Nanobody variants against a phosphocarrier protein

The target was a phosphocarrier protein from the Terrabacteria group: MEQCKYVITDELGIHARPAGQLVQLAGKFACELRLVNAQGEQCDLRQVFKVLSLGVRCGDQVTVVADGVDESAACAALQAFLRENL

The starting nanobody, numbered sequentially along its chain, was: QVQLVESGGGLVQAGGSLRLSCAASGFTSNILMVWWYRQAPGKEREWVAAILMVGDITWYADSVKGRFTISRDNAKNTVYLQMNSLKPEDTAVYYCNVLDQASEYYLLDYWGQGTQVTVSA

The predicted pose of the binder on its target:
Amino acid sequence: MEQCKYVITDELGIHARPAGQLVQLAGKFACELRLVNAQGEQCDLRQVFKVLSLGVRCGDQVTVVADGVDESAACAALQAFLRENL
Amino acid sequence: QVQLVESGGGLVQAGGSLRLSCAASGFTSNILMVWWYRQAPGKEREWVAAILMVGDITWYADSVKGRFTISRDNAKNTVYLQMNSLKPEDTAVYYCNVLDQASEYYLLDYWGQGTQVTVSA
């Protein structure tokens, strides 16, 4: 199991466009992937409406939790995506 | 129009080297990641190497670490897989997979046709 943390800088938080792309990127990995908000609520990172429902805002820290054979690659790729898009 | 062309496969003796190329044309400047996958006869396709274009961050499957190197040339929009110290177990069709951020709301996923690598004992 691996975890990566990131503080959201996009003024809209995790909104529909980056949420959809984030979910598509997550789908490229075999491991289990969850997104955890600042309140400790979590969702399957492959379900876009649940990602949006976490209510992640600008300034919130999120955690990506990856568990599986490609967990290191998934965590690094998702964290890099967050840095470049959120 | 988008094109994704793999090359560099062939027959090589164990211990030898090959360099695979994945040339992408018609893509925007928003390629996010490129993977190399392989599939041996009767086996599931497996991930081999990946490169994240931002920062040139690379990952390798344990079976190829230290022997294979993924790299890129952004000027030519080409990704390479340098394969050294090849083993018969590396025999497979190798596929290039490109994830492109060309759409505002969707990532676009492209696959090459594959190139055969055969490593003889």

Every structure and binding effect described here was computed rather than measured.

The first variant was L99S, in CDR3, where the binder's Leu99 rested against the target's Leu25. Computed binding went down sharply. No reliable pose emerged, perhaps because a small polar serine could not cover that hydrophobic patch.

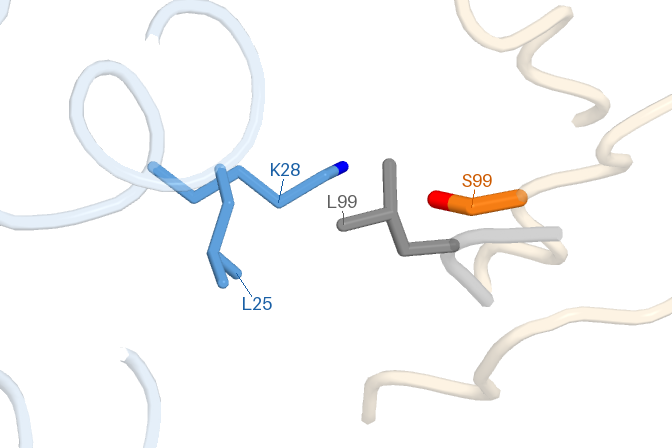
L99S beside target Leu25 and Lys28, with the old side chain gray, the new one orange and target residues blue. In every panel, a dashed line is a polar contact in that particular model; a bond that most other predictions lack is treated as absent in the text.

Q101N shortened a CDR3 glutamine that hydrogen-bonded to target Gln21 and Asn85. Predicted affinity was lower. The pose was uncertain, but asparagine, with the same amide on a shorter stem, may have fallen short of those partners.

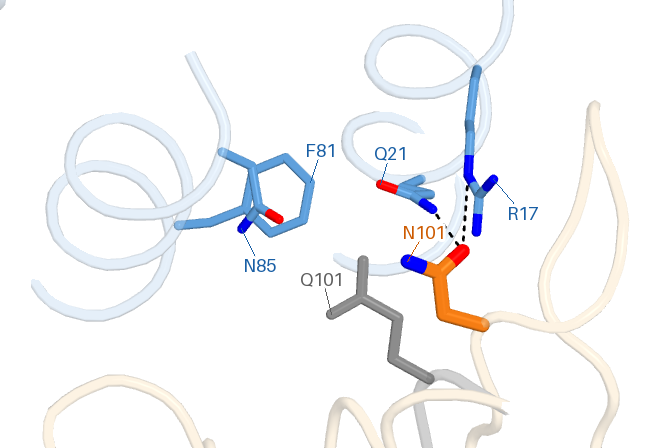
Q101N with target Arg17, Gln21, Phe81 and Asn85.

Next came L32I+V54K+Y105Q+L107Q. Leu32 in CDR1 and Val54 in CDR2 grazed target Phe81 and Glu84, respectively. In CDR3, Tyr105 lay against target Arg17, while Leu107 packed against Gln21, Gln24 and Leu25 and made a backbone hydrogen bond to Gln24. Computed binding fell steeply, with no dependable pose. Lost packing at position 107 was one possible cause among several.

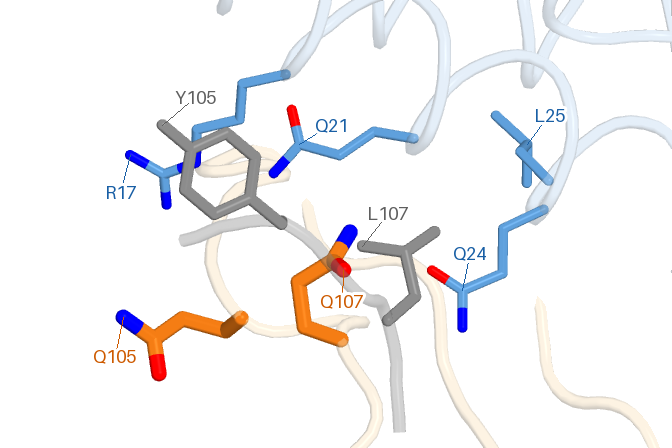
L107Q and Y105Q with target Arg17, Gln21, Gln24 and Leu25.

W59V+N97Y+Q101Y+L107S changed Gln101 and Leu107 again. It also replaced Trp59 in CDR2, which covered target Ser72, Ala73 and Ala76, and Asn97 in CDR3, which hydrogen-bonded to target Lys28. Predicted affinity was much lower. The complex could not be modelled with confidence, and with so many contacts disturbed, no single mutation could be blamed.

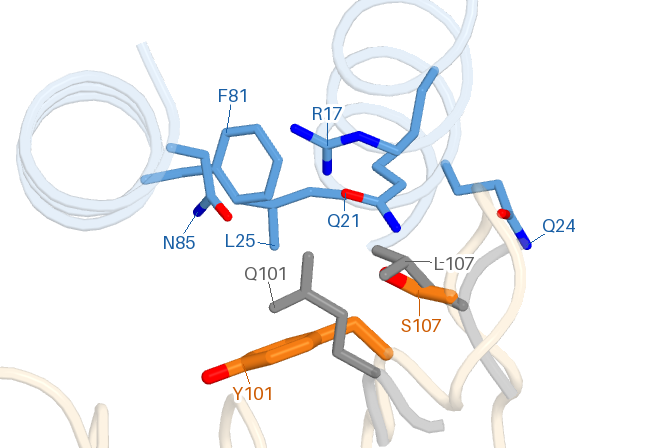
L107S and Q101Y laid onto the earlier design's pose, near target Gln21, Gln24, Leu25 and Asn85.

D109Y replaced the CDR3 aspartate that formed a salt bridge with target Lys28. The result was a large drop in computed binding. No clear pose was found; presumably a bulky, neutral tyrosine could not stand in for the negative charge.

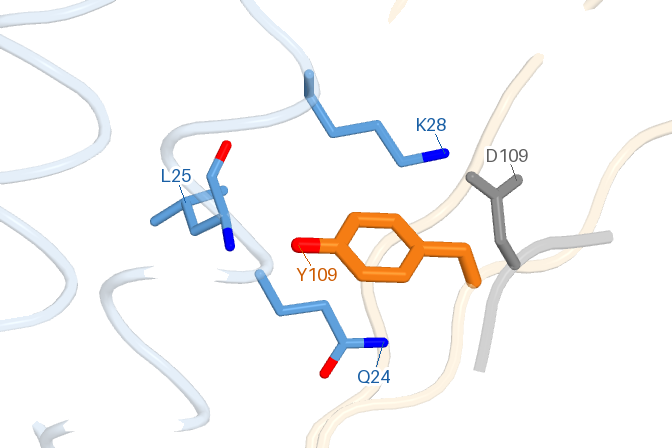
D109Y with target Gln24, Leu25 and Lys28.

M53A trimmed a CDR2 methionine that had no stable contact with the target. Computed binding went up, and this variant became the running best. Ala53 made no stable contact either, but the binder's Leu52 now packed against target Ala76 and Trp59 gained a hydrogen bond to Ser72, while Met33 lost its packing against Ala77. The smaller side chain may have let CDR2 settle closer to that helix.

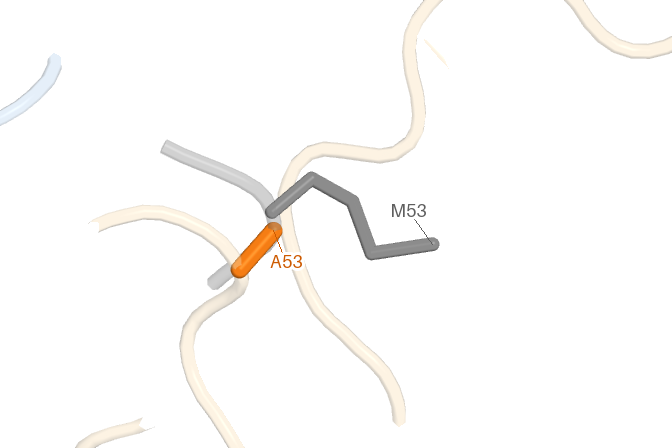
M53A, with no target residue close enough to be drawn.

L32F enlarged a CDR1 leucine that, in the running best, made no lasting target contact. Predicted affinity was higher, so the mutation was carried forward. Phe32 nestled against target Leu25, Ala77, Ala80 and Phe81, its ring apparently filling a hydrophobic hollow that leucine had left open. The binder's Gln101 switched its hydrogen bond from Gln21 to Glu84, Ser103 lost a backbone bond to Gln21, and Leu99 eased away from Leu25.

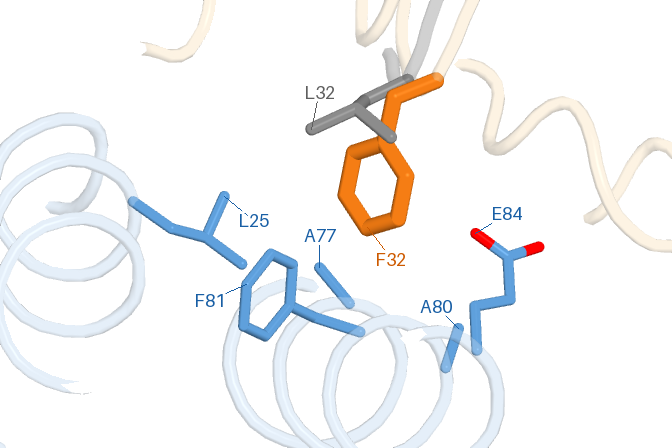
L32F with target Leu25, Ala77, Ala80, Phe81 and Glu84.

D109N swapped the aspartate paired with target Lys28 for its neutral amide. Computed binding went down heavily. Asn109 only brushed the lysine, and the binder's Gln101 lost its bond to Glu84. Since asparagine is nearly the same size, this result and D109Y together suggested that the charge itself mattered.

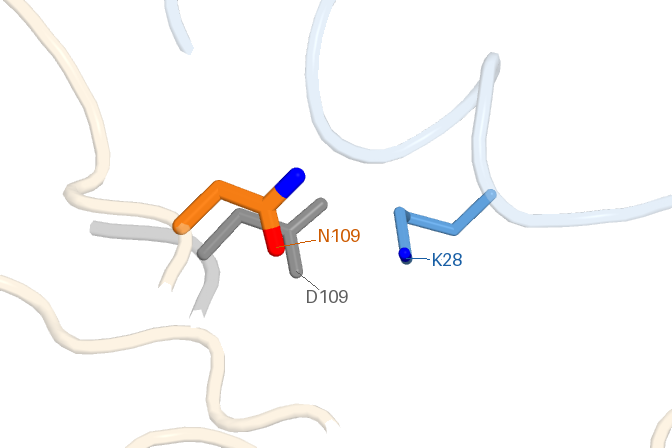
D109N with target Lys28.

E104P altered a CDR3 glutamate that made backbone hydrogen bonds to target Arg17 and Gln21. Predicted affinity was essentially unchanged, and the running best stood. Pro104 kept the bond to Arg17 but not the one to Gln21, suggesting that this position worked mainly through its backbone.

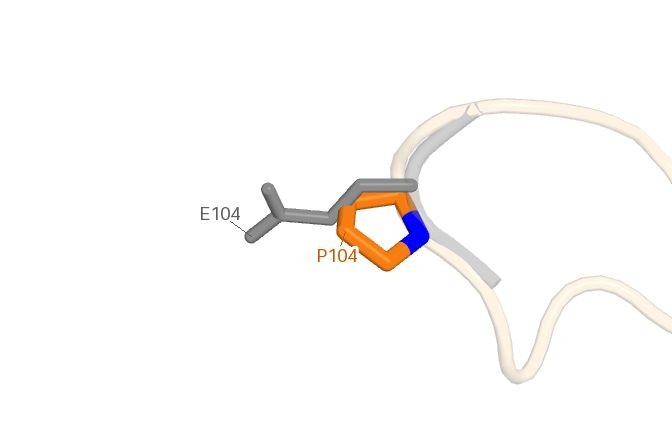
E104P, with no target residue near enough to be drawn.

L52W put tryptophan in place of the CDR2 leucine lying against target Ala76, Ala77 and Ala80. Predicted affinity was far lower. There was no trustworthy pose to inspect, but the indole was probably too large for a snug position against the helix.

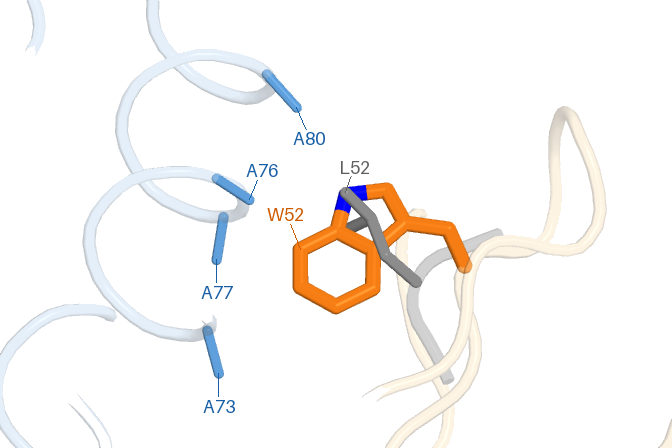
L52W with target Ala73, Ala76, Ala77 and Ala80.

F32W+L99P+L107W+D109Q changed Phe32 in its hydrophobic hollow, Leu99 in light contact with target Leu25 and Lys28, Leu107 against Gln21, Gln24 and Leu25, and Asp109 at the salt bridge. Computed binding dropped sharply, leaving no credible pose. Removing the charge at position 109 might have been enough, so little could be concluded about the other mutations.

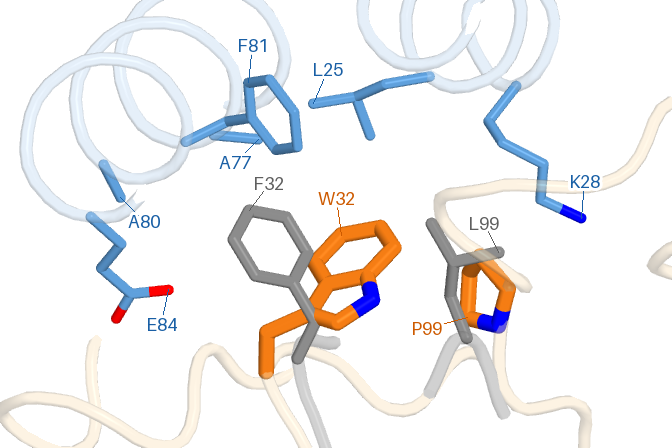
F32W and L99P laid onto the earlier design's pose, near target Leu25, Lys28, Ala77 and Phe81.

In I57Q+E104P+Y105F+L108G, neither Ile57 in CDR2 nor Leu108 in CDR3 had held a steady target contact. Glu104 had its backbone bonds to target Arg17 and Gln21, and Tyr105 by now only skimmed Gln21. Computed binding went up, and all four mutations entered the running best. Pro104 retained both backbone bonds, Gln57 lightly touched Ala76, Phe105 grazed Arg17 and Gln21, and Gly108 stayed clear of the target. The binder's Met33 regained Ala77 and Leu99 packed against Lys28, while Leu52 lost Ala80. These modest shifts did not clearly explain the gain, and E104P alone had made little difference.

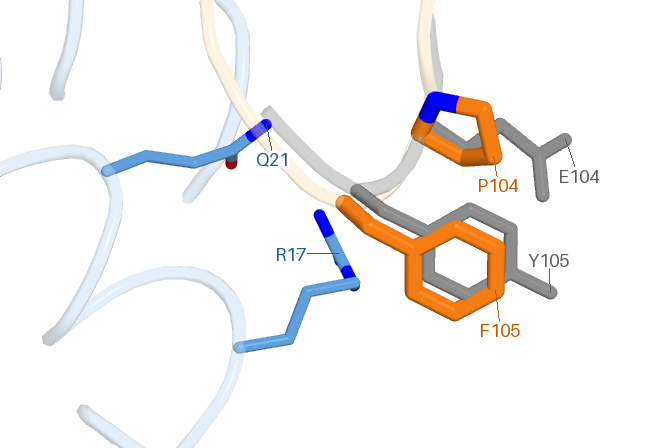
E104P and Y105F with target Arg17 and Gln21.

F32L+M33A+Q101P+F105Y restored the starting residues at position 32, in the hollow, and 105, beside target Arg17 and Gln21. It also replaced Met33 in CDR1, which packed against target Phe29 and Ala77, and Gln101, which hydrogen-bonded to Glu84 and Asn85. Predicted affinity was much lower, and the pose was unresolved. Reduced CDR1 packing and the missing glutamine amide could both have contributed.

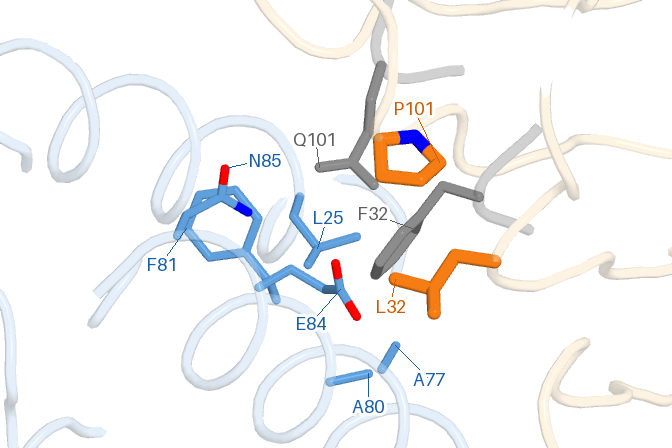
F32L and Q101P with target Leu25, Ala77, Phe81, Glu84 and Asn85.

L52N placed a polar side chain where leucine packed against target Ala76 and Ala77. Computed binding went down by a wide margin. Asn52 held no steady contact. The binder's Met33 lost Phe29, Gln101 lost Glu84 and Leu107 lost Leu25, although Trp35 and Leu99 moved onto Leu25. Taken with L52W, this suggested that the alanine surface needed a nonpolar partner of moderate size.

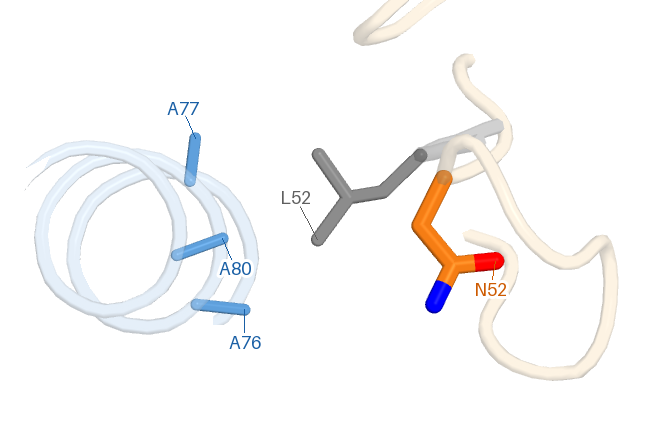
L52N with target Ala76, Ala77 and Ala80.

W59M+Q101K+S103L+D109G replaced Trp59, which covered target Ser72, Ala73 and Ala76 and hydrogen-bonded to Ser72. It also changed Gln101, bonded to Glu84 and Asn85, Ser103, at the edge of Gln21, and Asp109, paired with Lys28. A large fall in predicted affinity followed, without a convincing pose. The missing charge at position 109 was again a likely contributor, obscuring the other effects.

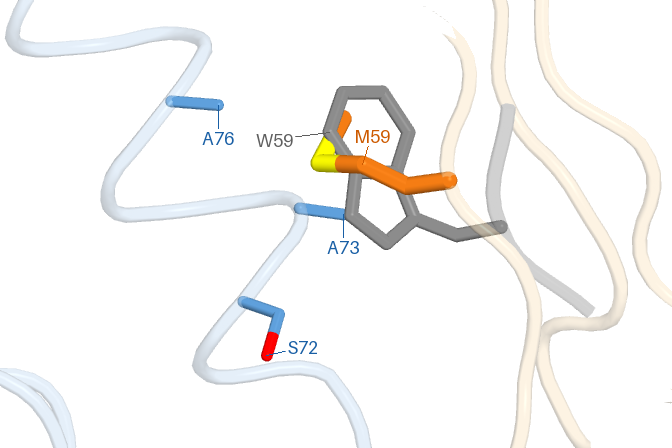
W59M with target Ser72, Ala73 and Ala76.

Q57E+F105Y+Y106D+L107V changed three residues in light contact: Gln57 with target Ala76, Phe105 with Arg17 and Gln21, and Tyr106 with Gln21 and Gln24. The remaining one, Leu107, packed against Gln24 and Leu25 and made a backbone bond to Gln24. Computed binding went down steeply, and no pose was well supported. Valine's shorter reach or the added negative charges may have been responsible.

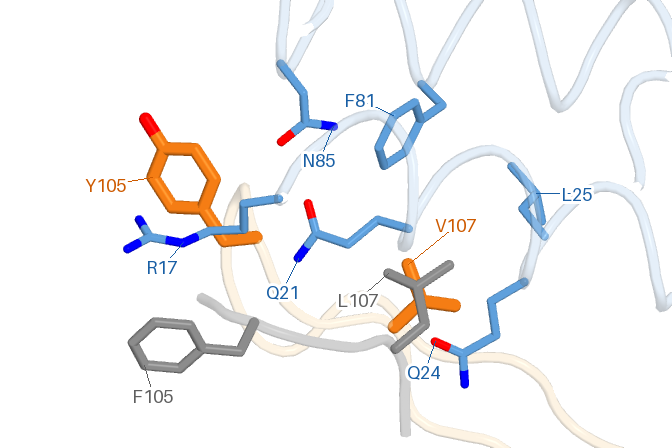
L107V and F105Y with target Arg17, Gln21, Gln24 and Leu25.

The best design overall carried L32F+M53A+I57Q+E104P+Y105F+L108G. Its predicted affinity was much higher than that of the starting nanobody, and its interface was modelled with confidence.

Its sequence was: QVQLVESGGGLVQAGGSLRLSCAASGFTSNIFMVWWYRQAPGKEREWVAAILAVGDQTWYADSVKGRFTISRDNAKNTVYLQMNSLKPEDTAVYYCNVLDQASPFYLGDYWGQGTQVTVSA

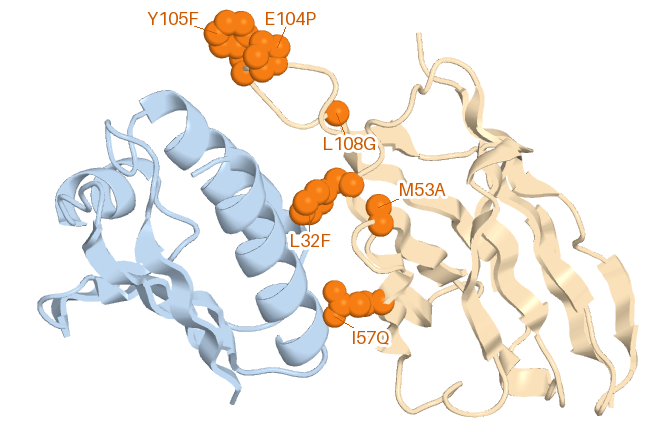
The whole final complex, with the target pale blue, the binder pale orange and side chains that differ from the start as orange spheres.

The predictions favored a binder that covered the target's hydrophobic helical face and met the polar residues around it. Phenylalanine at position 32 suited the hollow formed by target Leu25, Ala77, Ala80 and Phe81, and leucine at 52 suited Ala76 and Ala77, with small alanine beside it at 53. Target Lys28 called for a negative charge at 109 and was also engaged by the binder's Trp35, Asn97 and Leu99. Glutamine at 101 had the reach for target Glu84 and Asn85, while position 104 acted through its backbone and tolerated proline. The binder's Met33, Trp59 and Leu107 supplied further packing, though they were only ever mutated alongside other residues. The predictions argued against neutralizing Asp109, shortening Gln101, putting a small polar residue at 99, or making position 52 bulky or polar.